Side-chain replacements in a nanobody designed against a HEAT repeat protein

The target was a HEAT repeat protein from Crateriforma conspicua, possibly a single domain of it.

Target sequence: MSTSEHEAVLNQDLFSDDTVRLMAVLRAITLIDEVSLSRMDLPCASRLVELTGHSAEMVRIGSAEALECGLPVHADEVPRLCELLADQQHGDVSYWAATLLGRCGAAGGLGGHWAEAIMALESCLTDSHFLPTRERAAWALGRIGQKAAGAMPVLRNIAEDAPPRLRRLAIEALESIRGFAA

Starting nanobody, numbered sequentially along the chain: QVQLQESGGGLVQAGGSLTLSCAVSGLTFPIYSMGWFRQAPGKEREFVAAIRWVRGRTYYTDSVKGRFTISRDNAKNTVFLQMNSLKPEDTAVYYCAAFAYAGADSIYYEDDVDYWGQGTQVTVSS

A model of the two together, with the target as the first chain:
């Protein structure tokens, strides 16, 4: 099966209402070798993030495992990830949205959406009810680097008065945004 | 409820070997990483080794590199620490640890641990 045919099947099944088909495609993604997975050209990473909030436990677990494998994020998914970052019902959804924005930013893949992504991550630092999501947003801003300079005031406040892990991640983000300008 | 149960601790002579295992139960969400910390008498708990749940990349503190090997059994939700060439300095309570979320990508801080085992004693005699 060609790469294009493989991708079409994956994308179709990721939107299925059938839990059995969902579990099968999620498992299949985890079996794709890292090099082949990194070359995939379908905008399905944001759908995997949605599935981390699925009603079925095995779908939530399977989608998170697939996301750990490193499926690439296309720039046209960034607006959807920013929407998912604001999710206050499902902490795993917002956590993975922050993760993918950080991975995408580090790879230079945010495209014309970089300012939107930075603003969404900055808002998440203060507004999210989920501590792991706030932690991951701080990490993501650091991965984006110098373009995230506008978030430095919020990160400084967090570095002074937050739980230890979030405080450490804010300090690390500040260092990365400055580019270690010694 | 996620539960971690260590086994395999005990008394061993210097230069000997020991295998620790950690059985994981109650998972209702993915785990980012699993690992081991240890606490010697009068000291703070320190990182020993970790393994990524997906794709199995391993990490070790410098003092155990080349002597300890962390591994997992994909089918049994079990993590192992093979400890070879044991030294009296390795005497400690060894704790299994689970990280539900990635903090810093490859640095394993105690504060980042979401779930702890009860600990198992390893004693290395001269």
């Amino acid at each position: 099966m060609s790469t294009s045919e493989h991708e079409a099947v994956l994308n179709q099944d990721l939107f299925s209402d059938d839990t059995v088909r969902l579990m099968a495609v999620l498992r299949a993604i985890t079996l794709i070798d890292e090099v082949s997975l990194s070359r995939m050209d379908l905008p399905c990473a944001s759908r995997l993030v949605e599935l981390t909030g699925h009603s079925a436990e095995m779908v939530r677990i399977g989608s998170a495992e697939a996301l750990e494998c490193g499926l690439p994020v296309h720039a046209d998914e960034v607006p959807r990830l920013c929407e998912l970052l604001a999710d206050q019902q499902h902490g795993d959804v917002s956590y993975w949205a922050a993760t993918l924005l950080g991975r995408c930013g580090a790879a230079g893949g945010l495209g014309g959406h970089w300012a939107e992504a930075i603003m969404a991550l900055e808002s998440c630092l203060t507004d999210s009810h989920f501590l792991p999501t706030r932690e991951r947003a701080a990490w993501a801003l650091g991965r984006i680097g110098q373009k995230a300079a506008g978030a430095m005031p919020v990160l400084r406040n967090i570095a002074e008065d937050a739980p230890p892990r979030l405080r450490r991640l804010a300090i690390e983000a500040l260092e990365s945004i400055r580019g270690f300008a010694a | 409820q996620v539960q971690l149960q260590e086994s395999g601790g005990g008394l061993v002579q210097a230069g000997g070997s020991l295998t620790l295992s950690c059985a994981v139960s109650g998972l209702t969400f993915p785990i980012y990483s699993m690992g081991w910390f240890r606490q010697a008498p009068g000291k703070e708990r320190e990182f020993v080794a970790a393994i990524r749940w997906v794709r199995g990349r391993t990490y070790y503190t410098d003092s155990v590199k080349g002597r300890f090997t962390i591994s997992r059994d994909n089918a049994k939700n079990t993590v192992f620490l093979q400890m070879n060439s044991l030294k009296p300095e390795d005497t400690a309570v060894y704790y299994c640890a689970a990280f539900a979320y990635a903090g810093a990508d490859s640095i394993y801080y105690e504060d980042d641990v979401d779930y702890w085992g009860q600990g198992t004693q390893v004693t290395v005699s001269s």

All structures and binding effects described here were computed, and none was measured.

Step 1. D105P and D112G, both in CDR3, caused a large predicted loss. In the starting binder, Asp105 formed a salt bridge with target Arg136 and lay against Trp139, while Asp112 formed a salt bridge with target Arg168 and a backbone hydrogen bond to Arg165. The variant could not be placed reliably on the target. Removing two acids from an arginine-rich surface was a plausible cause, as was altering the loop's flexibility.

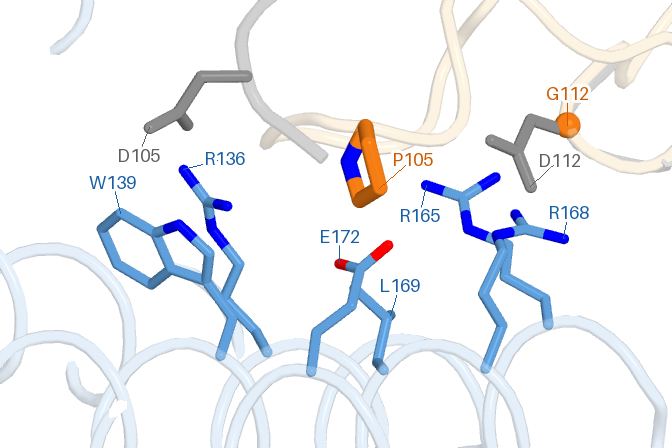
D105P and D112G laid onto the earlier pose near target Arg136, Trp139, Arg165 and Arg168, with old side chains gray, new ones orange and target residues blue. Each close-up shows one of several predicted models, with close polar atoms joined by dashes; some don't hold up in repeat predictions, and the text doesn't count them.

Step 2. A102V in CDR3 left computed binding essentially unchanged. Alanine had only grazed target Tyr95, Arg136 and Arg165, and valine grazed the first two, so the extra methyl groups found little to pack against. The starting binder remained the best design so far.

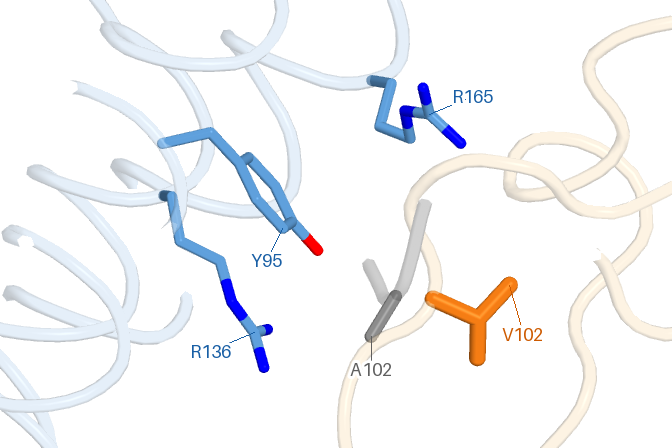
A102V beside target Tyr95, Arg136 and Arg165.

Step 3. Y101R in CDR3 was computed to be neutral and was not kept. The tyrosine had rested on target Tyr95 and Pro132. Arginine retained the Tyr95 contact and formed a salt bridge with target Glu135, but left Pro132 and pressed against the like-charged Arg165. These effects may have canceled.

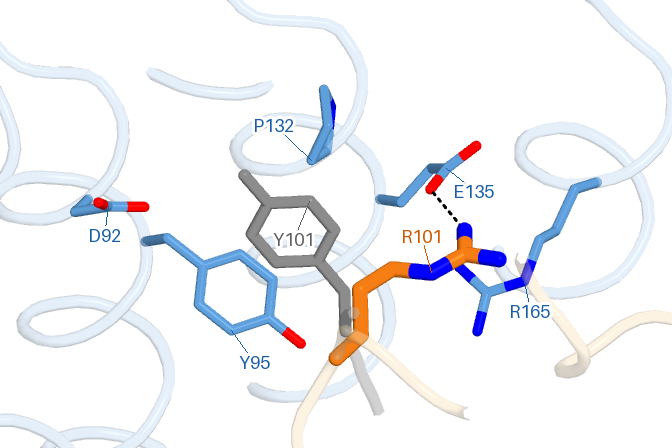
Y101R among target Tyr95, Pro132, Glu135 and Arg165.

Step 4. With D111R in CDR3, computed binding went down sharply. The aspartate had made only glancing contact with target Pro164 and Arg168, whereas the arginine lay directly against Arg168. Repulsion between the two positive charges was the likely cause.

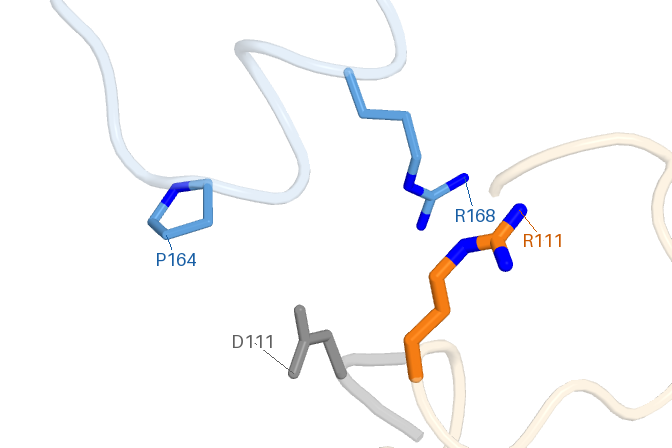
D111R near target Pro164 and Arg168.

Step 5. A104D in CDR3 produced a predicted gain. Alanine had made no lasting contact, and aspartate reached target Trp139. It also added negative charge near target Arg136, which may have helped, although no salt bridge appeared in this model. The variant became the best design so far.

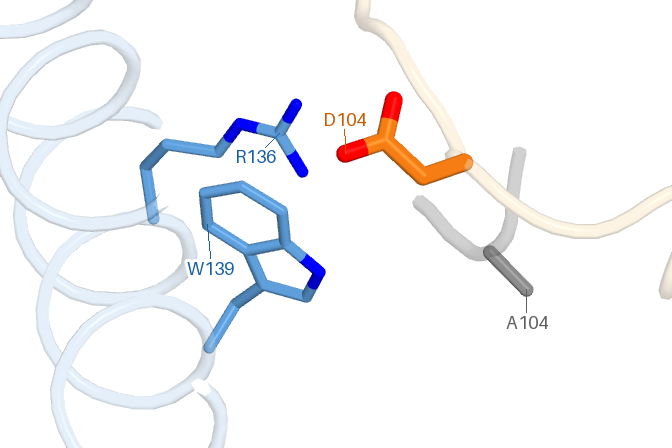
A104D near target Arg136 and Trp139, with the old binder laid onto the new pose.

Step 6. Y109G in CDR3 was predicted to diminish binding and was discarded. The tyrosine had packed against target Arg168, an arrangement that suits an aromatic ring and a flat, charged guanidinium group. Glycine had no side chain to offer in its place, and binder Tyr32 also lost contact with target Glu68.

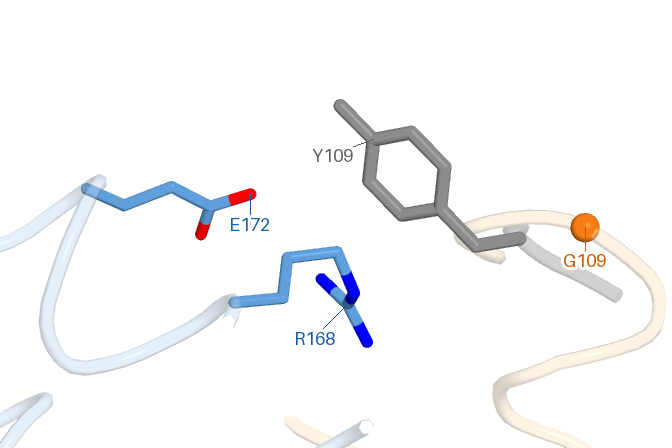
Y109G near target Arg168 and Glu172.

Step 7. Y32F in CDR1 and Y109R in CDR3 together made little difference to computed binding, and neither was kept. Phenylalanine lay against target Glu68 as tyrosine had. Binder Arg109 preserved the packing on target Arg168 and added a salt bridge to Glu172, which perhaps offset the adjacent like charges. Taken with step 6, this suggested that position 109 needed a side chain able to cover Arg168, though not necessarily a ring.

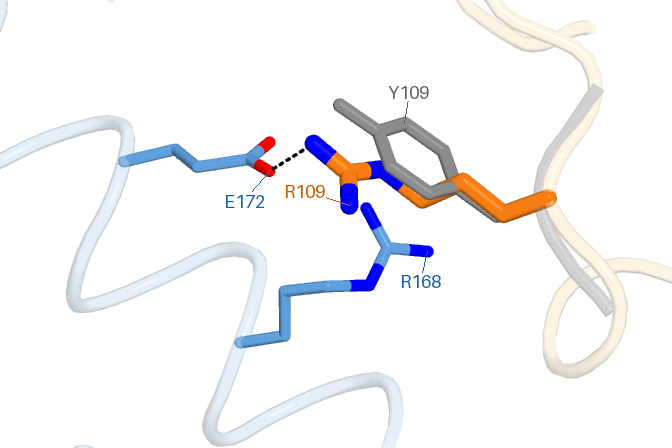
Y109R beside target Arg168 and Glu172.

Step 8. The pair Y32K in CDR1 and Y101V in CDR3 was computed to be unfavorable. Lysine still touched target Glu68 but formed no salt bridge with it. Valine kept target Tyr95 and no longer reached Pro132. The shorter side chain at 101 may have been responsible, but the replacements were not tested separately.

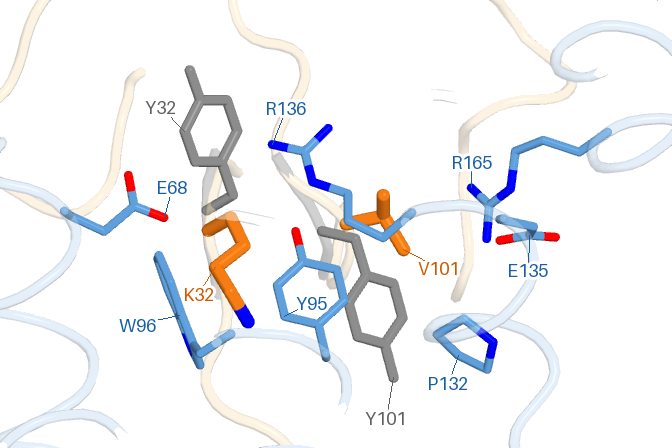
Y32K and Y101V near target Glu68, Tyr95 and Pro132.

Step 9. F29T in CDR1 and A102G in CDR3 gave a large predicted gain. Neither phenylalanine nor threonine at 29 made steady contact with the target, and the backbone at 102 was hydrogen-bonded to target Tyr95 and Arg136 both before and after. The new contacts arose elsewhere: binder Val54 packed on target Thr30, binder Tyr101 on target Phe130, and binder Asp104 on target Arg103. The smaller residues may have let the loops settle more closely, although neither could be credited alone. Both joined A104D in the best design so far.

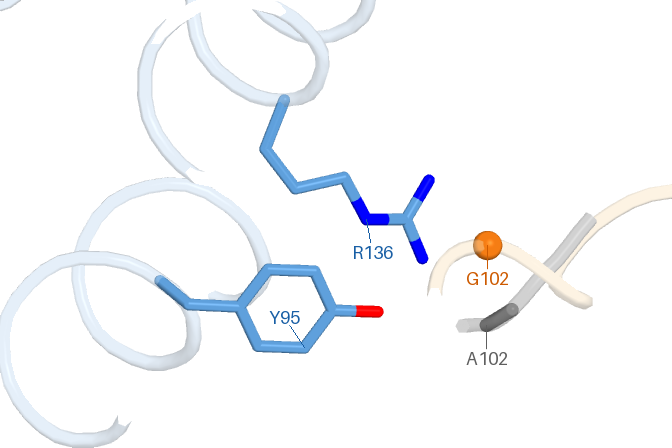
A102G beside target Tyr95 and Arg136.

Step 10. Computed binding fell steeply with R55G in CDR2 and Y101L in CDR3. Binder Arg55 had hydrogen-bonded to the backbone of target Ile32 and packed against Glu34 and Cys69. Binder Tyr101 had contacted target Tyr95, Phe130 and Pro132. No dependable pose emerged for the variant, possibly because two separate anchoring points had been disturbed at once.

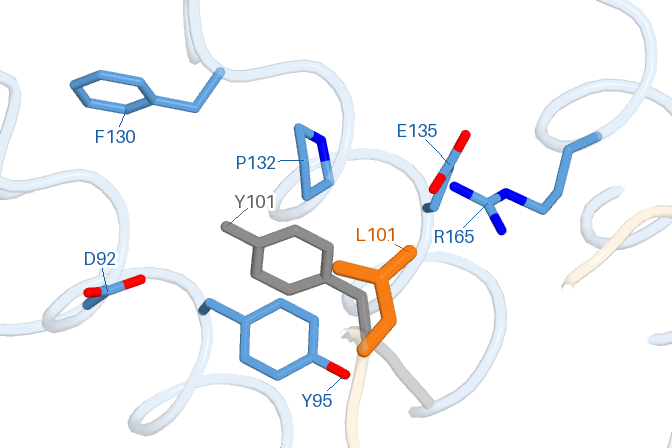
Y101L among target Tyr95, Phe130 and Pro132.

Step 11. D111P and D114L, both in CDR3, were computed to be strongly unfavorable. In the best design so far, binder Asp111 formed a salt bridge with target Arg168, and binder Asp114 formed one with target Arg165. Neither uncharged substitute held any steady contact, and packing on target Thr30, Ile61 and Phe130 was also lost. A new salt bridge from binder Asp112 to target Arg165 apparently did not compensate.

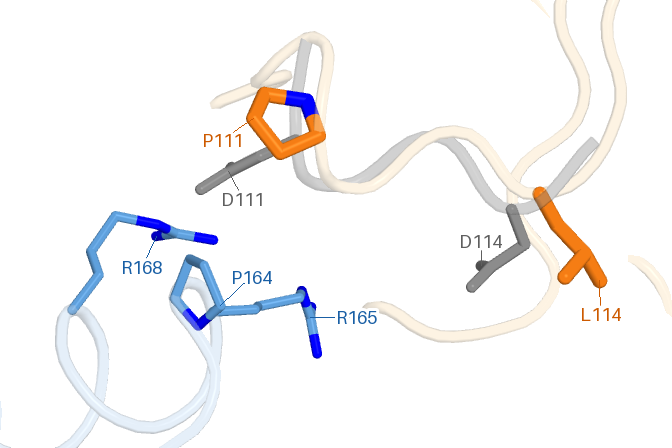
D111P and D114L near target Pro164, Arg165 and Arg168.

Step 12. L27Y in CDR1 and D105S in CDR3 brought no clear predicted change and were not adopted. Position 27 only brushed target Glu57 with either side chain. Binder Asp105 by now merely grazed target Trp139, and serine made no steady contact. With binder Asp104 engaging target Arg136, the acid at 105 appeared dispensable. The hydrogen bond from binder Gly102 to that arginine also disappeared, without evident cost.

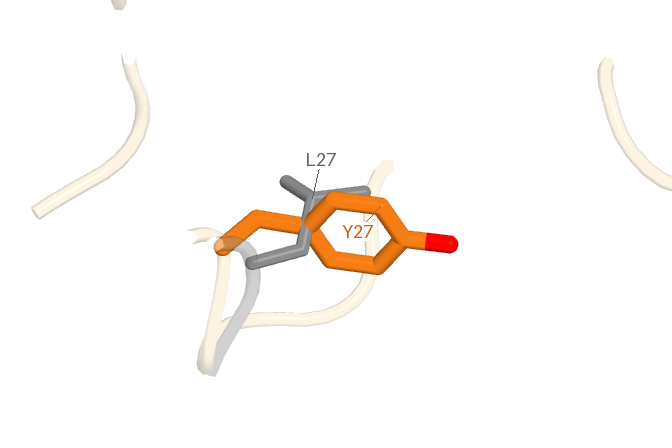
L27Y, with no target residue close enough to be drawn.

Step 13. A large predicted loss followed Y109E and D112R in CDR3. Glutamate at 109 gave up the tyrosine's packing on target Arg168 and found no partner, despite its complementary charge. Arginine at 112 reached target Glu172, but it lost the backbone hydrogen bond to Arg165 and replaced the salt bridge to Arg168 with a like-charge contact. Both replacements thus removed a favorable interaction with Arg168, and either could have contributed.

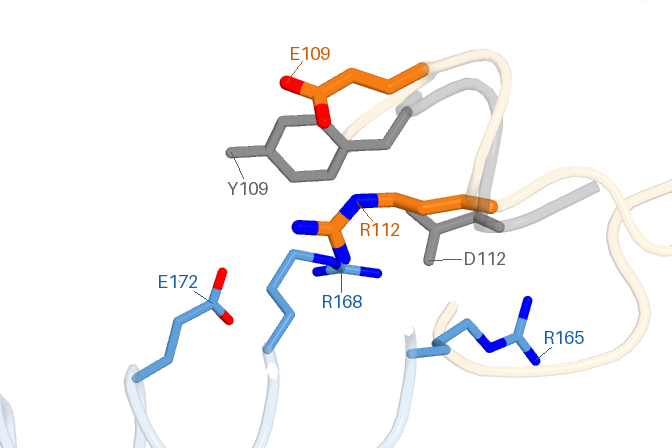
Y109E and D112R near target Arg165, Arg168 and Glu172.

Step 14. V54Q in CDR2 and D105Y in CDR3 were predicted to diminish binding greatly. Valine had packed on target Thr30 and Glu65, whereas glutamine left Thr30 and lay against Glu65, Glu68 and Cys69. Tyrosine at 105 packed on target Trp139 and Leu169, where aspartate had hardly reached Trp139, while binder Asp104 lost its packing on target Arg103. The larger side chains may have shifted the loops, but the contacts did not clearly explain so large a loss.

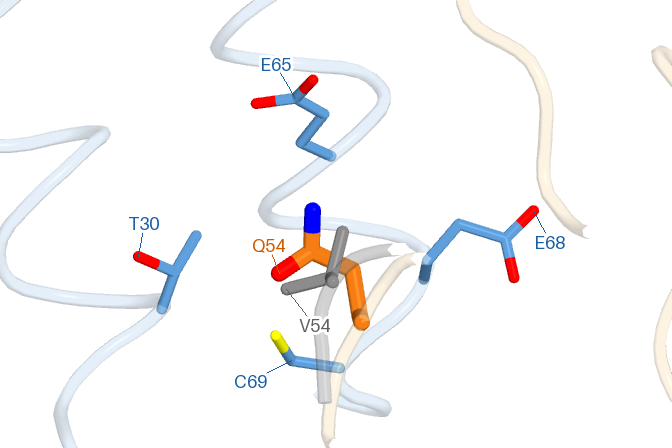
V54Q among target Thr30, Glu65, Glu68 and Cys69.

Step 15. D104M in CDR3 made computed binding go down. The aspartate had formed salt bridges with target Arg103 and Arg136 and touched Trp139. Methionine instead packed on target Tyr95, Trp96 and Arg136, and binder Gly102 lost both backbone hydrogen bonds. New contacts from binder Tyr32 to target Ala64 and Trp96 did not make up the difference. Together with step 5, this suggested that the site favored a carboxylate over a nonpolar side chain.

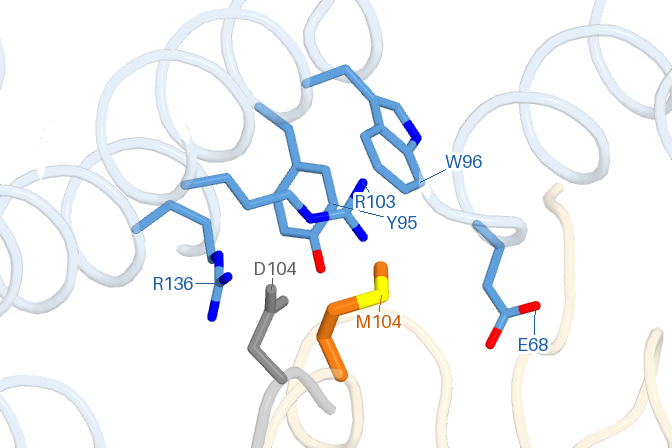
D104M among target Tyr95, Trp96, Arg103 and Arg136, with the old binder laid onto the new pose.

Step 16. G102M in CDR3 was computed to be highly unfavorable. Methionine kept the backbone hydrogen bond to target Tyr95 and reached Trp96, but the bond to Arg136 was lost, as was the packing of binder Tyr101 on target Phe130. Since valine had been tolerated in place of alanine in step 2, the site seemed to admit a short side chain, while a long one probably displaced the loop.

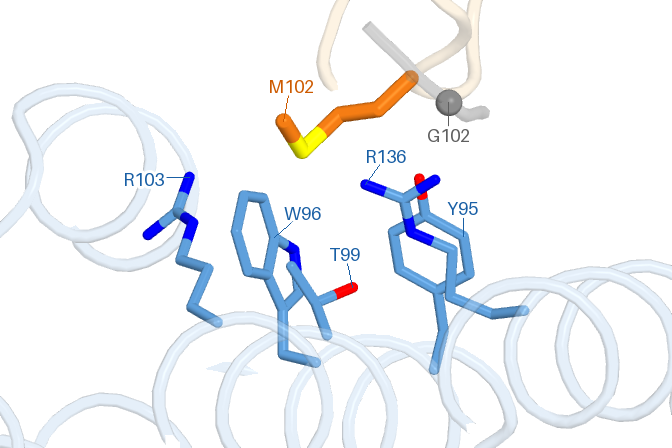
G102M among target Tyr95, Trp96 and Arg136.

The best design overall was that of step 9, carrying F29T, A102G and A104D. Its predicted binding was far stronger than that of the starting nanobody, and its interface was modelled with confidence.

Final sequence: QVQLQESGGGLVQAGGSLTLSCAVSGLTTPIYSMGWFRQAPGKEREFVAAIRWVRGRTYYTDSVKGRFTISRDNAKNTVFLQMNSLKPEDTAVYYCAAFAYGGDDSIYYEDDVDYWGQGTQVTVSS

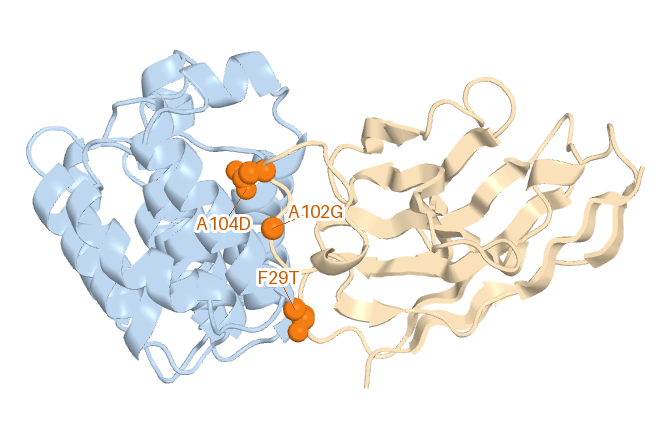
The whole final complex, with the target pale blue, the binder pale orange and the side chains that differ from the start as orange spheres.

Overall, the predictions favored an acidic CDR3 facing the target's arginines. Binder Asp104 paired with target Arg103 and Arg136, binder Asp111 and Asp112 with target Arg168, and binder Asp114 with target Arg165. They also favored a small residue at binder position 102, with glycine in the best design, and long or aromatic side chains at 101 and 109. Tyrosine at 101 covered target Tyr95, Phe130 and Pro132, and tyrosine at 109 covered target Arg168.

Outside CDR3, binder Pro30 packed on target Ile61 and Ala64, binder Arg52 paired with target Glu68, binder Val54 lay against target Thr30 and Glu65, and binder Arg55 held the backbone of target Ile32. These positions were never varied alone, so their individual importance remained uncertain. The predictions argued against positive charge at 111 or 112, removing the CDR3 acids that formed salt bridges, a long side chain at 102, and giving up the packing at 109.